Nanobody edits at a helical surface of a fungal kinesin light chain

The target is a kinesin light chain from Sordariomyceta, possibly a single domain of the protein. The site is a largely helical surface where hydrophobic side chains lie among charged ones, and the binder is a 113-residue nanobody. Structures and binding outcomes alike are computed, and nothing here is measured.

Target sequence: MLTSIGNLASTFWKQGRWEEAEKLNIRVLEARKTKLGANHPDTLVSMGNLASTYRIQGRWKEAEKLEVQALEMSKMKLGTDHPDTLASMNDLAGIYWDSTRFEEAKTLMRHCVQLRGVRLGDKHLDYLSAAKTLARWES

Starting nanobody: EVQLVESGGGVVQPGGSLRLSCVASRIDFSTLIMAWYRQTPGNQRDWLATIYFLGFTLYADSVKGRFTVSRDNAKNTVYLQMNSLRPEDTALYYCRDNTNGYWGQGTLVTVSS

The two are predicted to dock like this:
């Protein structure tokens, strides 16, 4: 049930139906908080999904708050180098970039690229995506 | 309305250390993303460091390894420990509540050569 609603939210997001995606992401997040707890890894993923929707809507303060909550809890529960922690770091850097906080964005993305390189290797798609993004931001 | 009061600035010799404090009032400090900036005359404010809710920190390259940001939520205070100070660190130092966008009034640090 919740996974299916999340998949529909992702579909709406890709179609540019961001208000509809937001409503579904809020439903999934609240349901997961209730069922699994606020600190459960799946709940943290839902925070990131909602933050991504706020980000593209230009609601950068709301996006930052949620992504930082997800990042810090993921760091504490799963570790600094865990793929989910690095995904939150990548997404937070994107929020900073979109809100013209360029030095913060680049600093955070450099950390993400470094850690993804060490843990996943330089041929991994997640590493390559972050490295390409950083190269664009530094050019 | 959030009020931020920086303190601890002063004159110090190159290679010296200084600790800045910033006390936040009228807010639940534990929910704030706090940051330090500095400004020299005629320039925009430069970001230095950020500290998040649970203590994750981020540093600008120019100060990494020399400056340490920390927070004490019980005292509603964020600190900036500045070591190995250089004349180019001379500036007006501001703390900022990045969550709500409020700035302090700044504290002057002078590193005499």
């Amino acid at each position: 049930m919740l996974t299916s609603i999340g998949n529909l939210a992702s579909t709406f997001w890709k179609q540019g139906r961001w208000e509809e995606a937001e409503k579904l992401n809020i439903r999934v997040l609240e349901a997961r908080k209730t069922k699994l707890g606020a600190n459960h890894p799946d709940t943290l993923v839902s925070m990131g999904n909602l933050a991504s929707t706020y980000r593209i809507q230009g609601r950068w303060k709301e996006a930052e708050k949620l992504e930082v909550q997800a990042l810090e809890m993921s760091k504490m529960k799963l570790g600094t180098d865990h793929p989910d922690t690095l995904a939150s770091m990548n997404d937070l850097a994107g929020i900073y970039w979109d809100s013209t906080r360029f030095e913060e964005a680049k600093t955070l993305m450099r950390h993400c690229v470094q850690l993804r390189g060490v843990r996943l290797g330089d041929k991994h798609l997640d590493y390559l995506s972050a490295a390409k993004t950083l190269a664009r931001w530094e050019s | 309305e959030v009020q931020l009061v920086e303190s601890g600035g002063g004159v110090v010799q190159p290679g010296g250390s200084l600790r800045l404090s910033c006390v936040a009032s009228r807010i639940d400090f534990s929910t704030l993303i706090m940051a330090w900036y500095r400004q020299t005359p005629g320039n925009q404010r430069d970001w230095l460091a950020t500290i998040y809710f649970l203590g994750f920190t981020l540093y600008a390259d120019s100060v990494k390894g020399r400056f340490t940001v920390s927070r004490d939520n019980a005292k509603n205070t964020v600190y900036l420990q500045m070591n190995s100070l250089r004349p180019e660190d001379t500036a007006l130092y501001y703390c900022r509540d990045n969550t709500n966008g409020y700035w302090g009034q700044g504290t002057l640090v002078t590193v005499s050569s």

Numbering is sequential along each chain, not by antibody convention. In the starting model, the nanobody's CDR2 loop lies across target V68, Q69, L71, E72, K75, Y96, T107 and L108, and I33 of CDR1 rests on target E64 and V68. From the framework, W47 covers target E103, E104 and T107, and D61 forms a salt bridge with target R110. All edits are in the binder. Each step is compared with the working design, the best one so far.

Step 1. Introducing T50->V, L54->I and N98->K greatly lowers the predicted affinity. In the working design, L54 of CDR2 lies against target E72 and hydrogen-bonds to it through the backbone. T50 (CDR2) only grazes target E104, and N98 (CDR3) grazes R101 and E104. The variant cannot be placed reliably on the target. The lost hydroxyl at 50, the branching near the backbone at 54 or the added charge at 98 could each contribute.

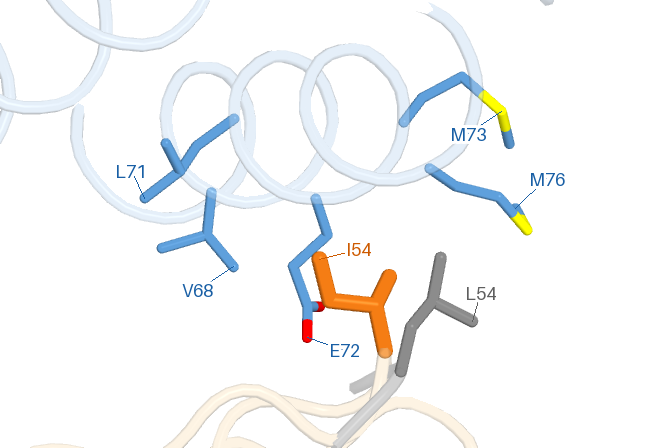
L54->I near target L71, E72 and M76, with the variant laid onto the earlier pose, the old side chain gray, the new one orange and target residues blue. Each close-up shows one of several predicted models, with close polar atoms joined by dashes; the text counts only contacts that most of the models share.

Step 2. The predicted outcome of L58->Q is a large loss of binding. L58, in CDR2, sits against target T107 and L108, whereas the glutamine variant has no dependable bound structure. Because this edit is made alone, the loss belongs to position 58. A polar amide is probably a poor cover for the leucine and the threonine methyl group beneath it.

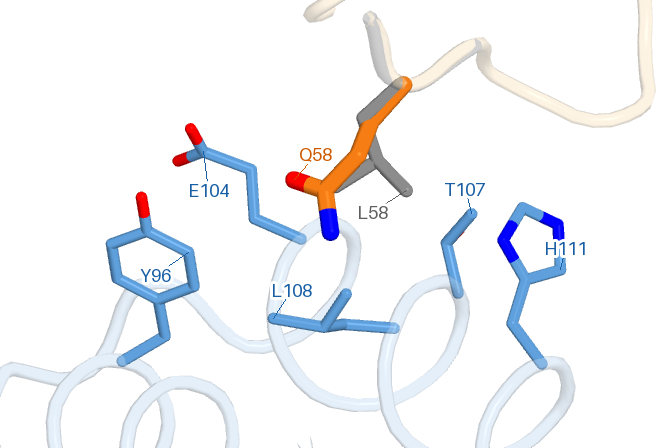
L58->Q, laid onto the earlier pose, with target E104, T107, L108 and H111.

Step 3. With L54->S and L58->V, the modelled complex is strongly destabilized, and its arrangement becomes uncertain. Both edits shorten a leucine that touches the target. Serine offers little surface to target E72, and valine may not reach T107 and L108, but the two effects cannot be separated.

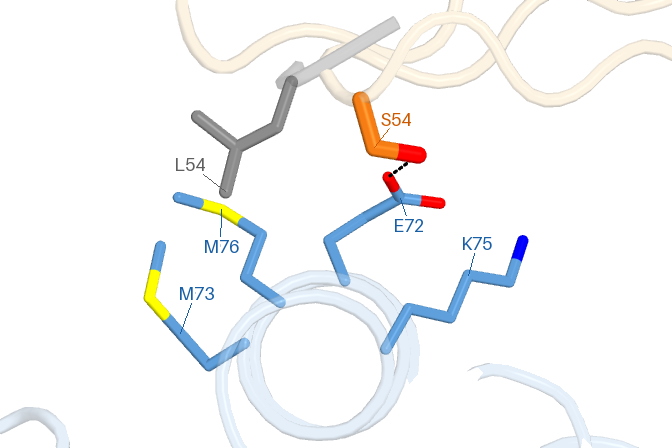
L54->S with target E72, M73, K75 and M76.

Step 4. Our model estimates that I33->K, Y59->R and N98->G sharply diminish binding. I33 rests on target E64 and V68, while Y59 (CDR2) and N98 make only glancing contacts, with T107 and with R101 and E104 respectively. Lysine might be expected to pair with E64, but it also brings a charge next to the nonpolar V68. No reliable complex emerges to show which edit is responsible.

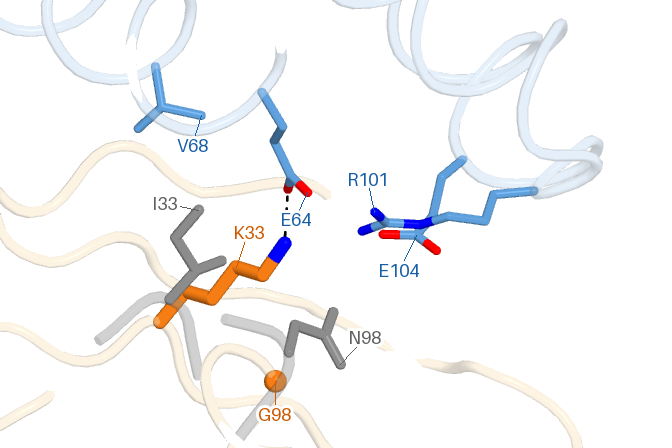
I33->K and N98->G with target E64, V68, R101 and E104.

Step 5. Introducing L58->F lowers the predicted affinity, plainly but less severely than glutamine does. The leucine's contact with target T107 and L108 gives way to an uncertain placement of the whole binder. Phenylalanine is hydrophobic too, so this position appears to select for shape as well, and a rigid ring may fit it poorly.

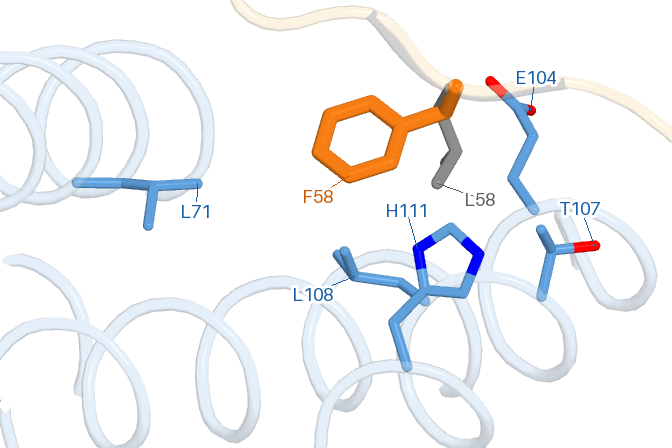
L58->F, laid onto the earlier pose, with target L71, T107, L108 and H111.

Step 6. The computed outcome of F53->T, L58->M and N100->A is no real change in binding. In CDR2, T53 gives up the phenylalanine's packing on target V68 and Q69, retains the backbone hydrogen bond to E72 and adds a side-chain one. M58 still covers target T107 and L108 and also reaches E104. In CDR3, where N100 only grazes target K61, A100 bonds to it through the backbone. Flexible, nonpolar methionine seems an acceptable substitute for leucine, although gains and losses may cancel here. The edits are not carried forward.

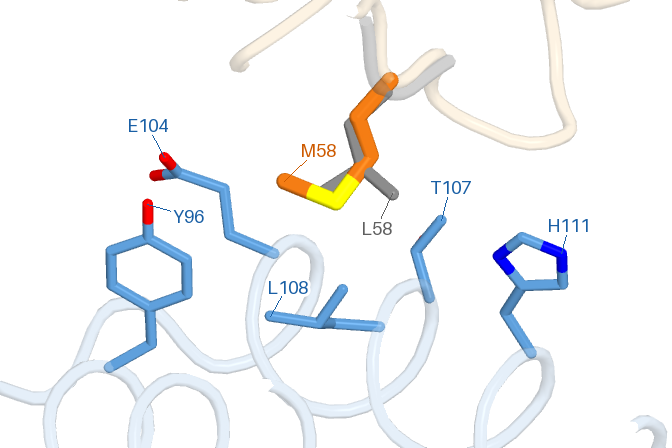
L58->M with target Y96, E104, T107, L108 and H111.

Step 7. With Y52->P and L58->Y, the predicted complex is much less stable and has no well-defined geometry. Y52, in CDR2, lies on target V68 and E72 and hydrogen-bonds to target Y96. Proline lacks both the ring surface and the hydroxyl for these contacts. Tyrosine at 58 again puts an aromatic ring where phenylalanine fares poorly, so either edit could be costly.

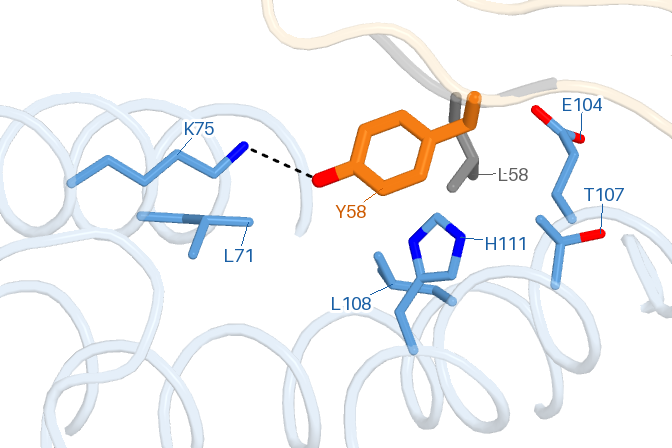
L58->Y with target L71, K75, T107, L108 and H111.

Step 8. Our model estimates that G55->S, N98->D and T99->I greatly diminish binding. G55, in CDR2, makes a backbone hydrogen bond to target E72, and glycine may permit a turn that other residues strain. N98 and T99 only brush the target, N98 at R101 and E104 and T99 at K61. Aspartate could be repelled by E104, but with no trustworthy model of the complex the cause remains open.

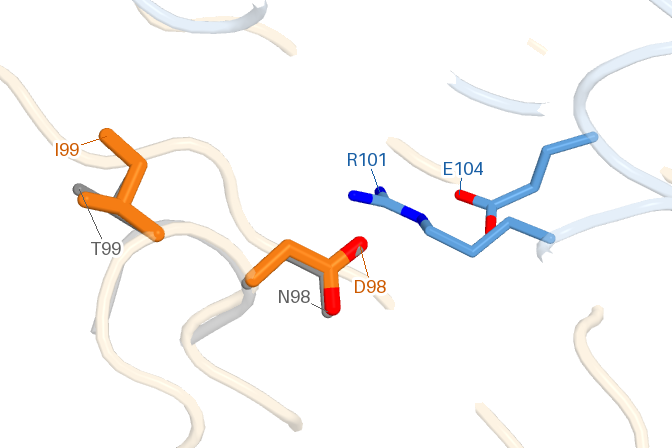
N98->D and T99->I, laid onto the earlier pose, with target R101 and E104.

Step 9. Introducing Y52->E and L54->N lowers the predicted affinity by a wide margin and leaves the binder without a reliable placement. Both original side chains lie against target E72, and Y52 also engages V68 and Y96. The edits exchange largely nonpolar surface for polar groups, and a glutamate at 52 would plausibly repel E72.

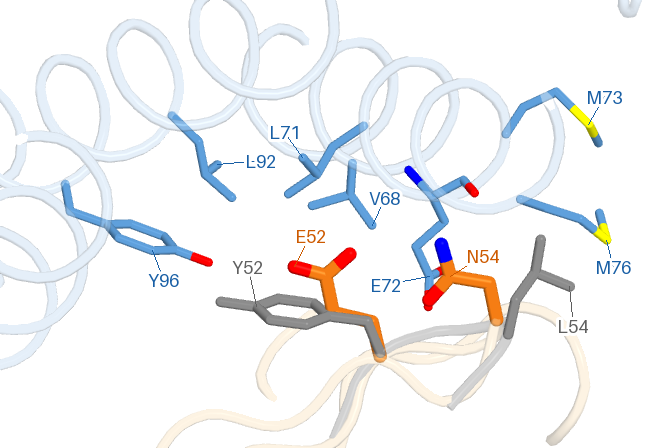
Y52->E and L54->N, laid onto the earlier pose, with target V68, E72, M76 and Y96.

Step 10. The predicted outcome of F53->P and G101->K is a loss of binding, with the complex poorly defined. F53 touches target V68 and Q69 and bonds to E72 through its backbone, and proline has no amide hydrogen to donate. G101, in CDR3, skims target K61, so a lysine there may bring like charges together. Neither explanation is tested alone.

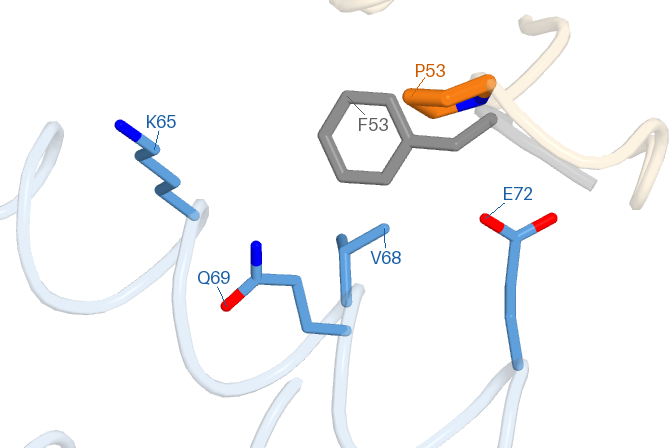
F53->P with target K65, V68, Q69 and E72.

Step 11. With F53->K, G55->R and L58->W, the modelled complex is strongly destabilized. The backbones of F53 and G55 both bond to target E72, and positive side chains might seem to suit that acid, yet no convincing interface forms. Any attraction may be outweighed by disturbance of the loop, or by the bulk of tryptophan over target T107 and L108.

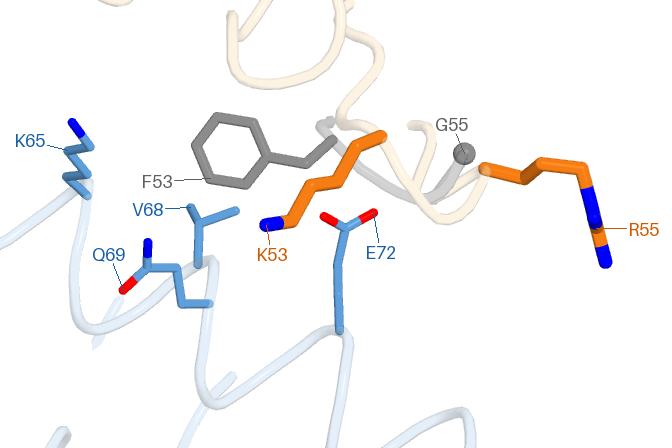
F53->K and G55->R, laid onto the earlier pose, with target K65, V68, Q69 and E72.

Step 12. Our model estimates that Y52->T and G101->L markedly diminish binding, and it cannot place the variant with confidence. Threonine retains a hydroxyl but is probably too short to reach target Y96 or to cover V68 and E72 as tyrosine does. Leucine adds bulk near target K61 and may share in the loss.

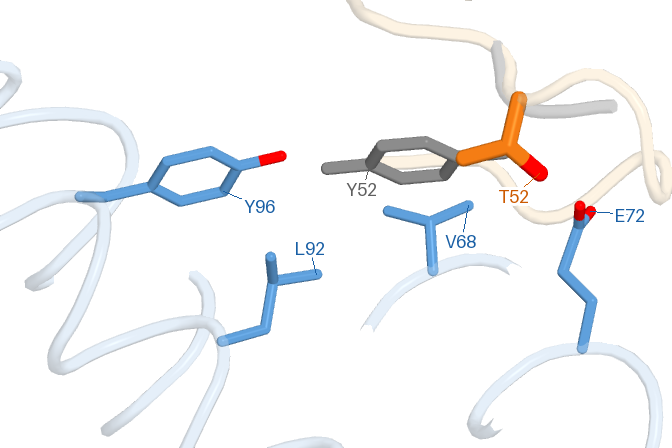
Y52->T, laid onto the earlier pose, with target V68, E72, L92 and Y96.

Step 13. Introducing Y52->I greatly lowers the predicted affinity. The tyrosine's contacts with target V68, E72 and Y96 are replaced by no dependable interface. This single edit shows that changing position 52 is enough for a large loss. Hydrophobicity alone does not appear to suffice, and the flat ring, its hydroxyl or both are probably needed.

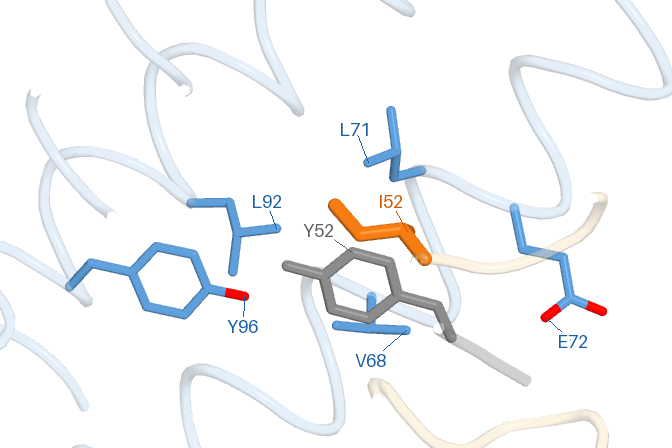
Y52->I with target V68, L71, E72, L92 and Y96.

Step 14. The predicted outcome of Y52->P and L54->V is a large loss of binding, again without a settled bound structure. Proline removes the side-chain bond to target Y96, and valine shortens the residue lying on E72. The result matches the other replacements of Y52 and therefore says little about valine at 54.

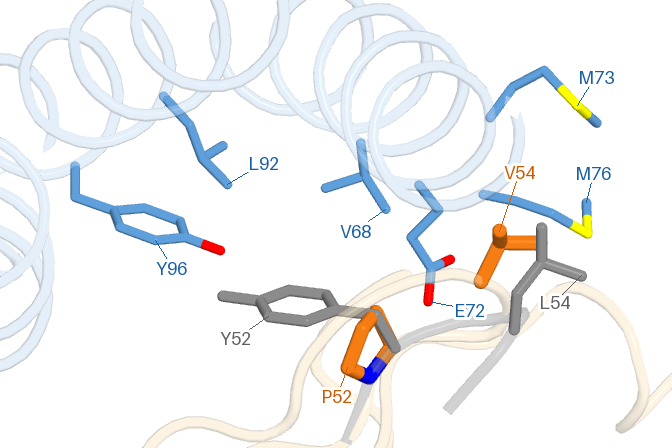
Y52->P and L54->V, laid onto the earlier pose, with target V68, E72, M76 and Y96.

Step 15. With Y59->T, the modelled complex is stabilized. Both the tyrosine and the threonine make only marginal contact with target T107, so the contacts do not explain the gain. An indirect effect on the neighboring L58 is possible. The edit is carried forward into the working design.

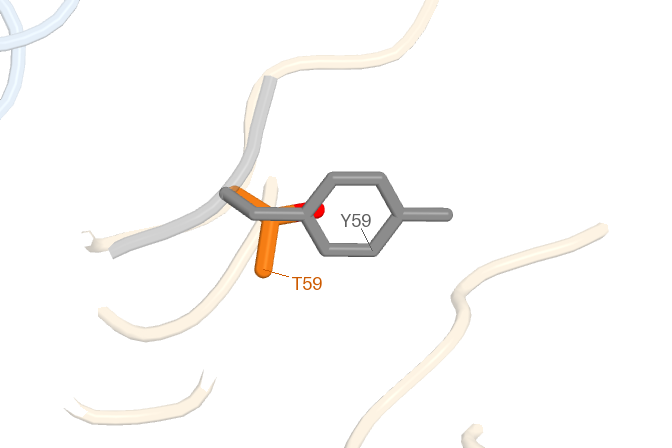
Y59->T, with no target residue close enough to be drawn.

Step 16. Our model estimates that F56->W and N98->S boost binding. In the working design, F56 of CDR2 now lies on target L71, E72 and K75, with a backbone hydrogen bond to E72. W56 preserves these contacts and extends to target L92 and L108, suggesting that the larger ring fills this hydrophobic patch better. S98 has no persistent target contact, where N98 grazes R101 and E104. Elsewhere, binder K64 gains a hydrogen bond to target H111. Tryptophan is the more evident explanation, but it is not tested alone. Both edits are carried forward.

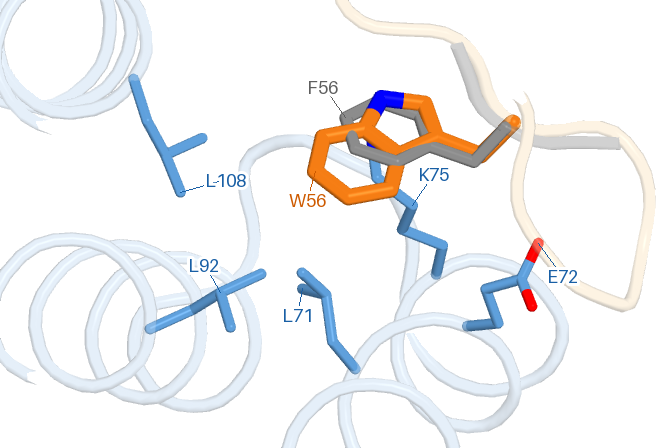
F56->W with target L71, E72, K75, L92 and L108.

Step 17. Introducing I33->P, F53->M and L54->M raises the predicted affinity. P33 only skims target E64, on which I33 rests. M53 lies on target V68 and E72, giving up the phenylalanine's contact with Q69 and its backbone bond to E72. M54 retains both the packing and the backbone bond at E72 and also reaches target M76, plausibly because methionine is longer and more flexible than leucine. Binder G55 and W56 lose their backbone bonds to E72, and W56 leaves L92 but bonds to E72 through its side chain. Binder Y37 and T50 gain hydrogen bonds to target E104. The interface appears to reseat as a whole, so no single edit can be credited, and all three are kept.

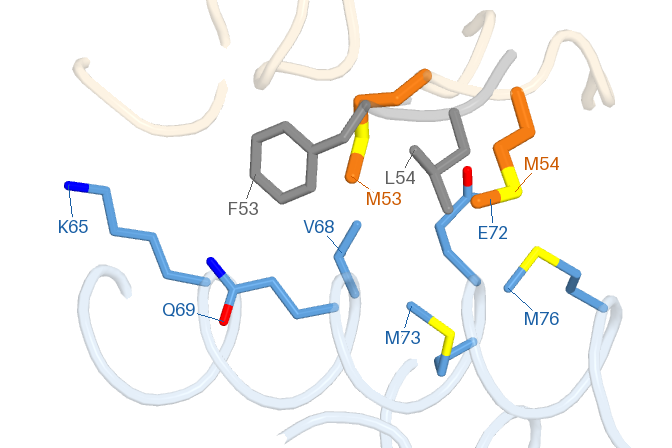
F53->M and L54->M with target V68, Q69, E72 and M76.

The design from step 17 is the best overall, carrying I33->P, F53->M, L54->M, F56->W, Y59->T and N98->S. Its interface is modelled with confidence, and it is predicted to bind far better than the starting nanobody.

Final nanobody: EVQLVESGGGVVQPGGSLRLSCVASRIDFSTLPMAWYRQTPGNQRDWLATIYMMGWTLTADSVKGRFTVSRDNAKNTVYLQMNSLRPEDTALYYCRDSTNGYWGQGTLVTVSS

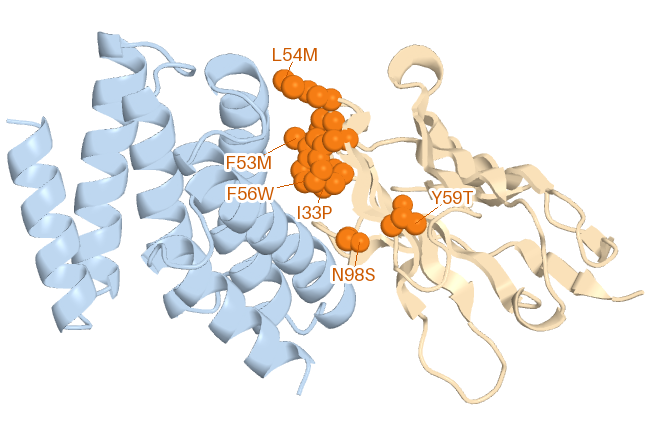
The whole final complex, with the target pale blue, the binder pale orange and the side chains that differ from the start as orange spheres.

For this target, the predictions favor an interface carried by CDR2. Binder position 52 calls for tyrosine, which covers target V68 and bonds to Y96. Position 58 calls for a medium-sized nonpolar side chain over target T107 and L108, with leucine retained and methionine apparently tolerated. A large aromatic at 56 suits target L71, K75 and L108. Flexible methionines at 53 and 54 suit the stretch from V68 to M76, although these and the tryptophan at 56 are supported only in combination with other edits. Threonine is preferred to tyrosine at 59, for reasons the contacts do not reveal.

The favored model also satisfies the site's charged residues. Target E72 takes hydrogen bonds from the binder's M54 backbone and W56 side chain, and target E104 takes them from binder Y37 and T50. Binder W47 covers target E103, E104 and T107, and binder D61 pairs with target R110. In CDR3, T99 engages target E64 and K65, and N100 bonds to target K61.

The predictions argue most directly against replacing binder Y52 and against a polar amide or an aromatic ring at 58. More tentatively, because the evidence comes from combined edits, they disfavor proline at 53, short or beta-branched residues at 54, replacing G55, and adding charges to the binding loops, even beside oppositely charged target residues.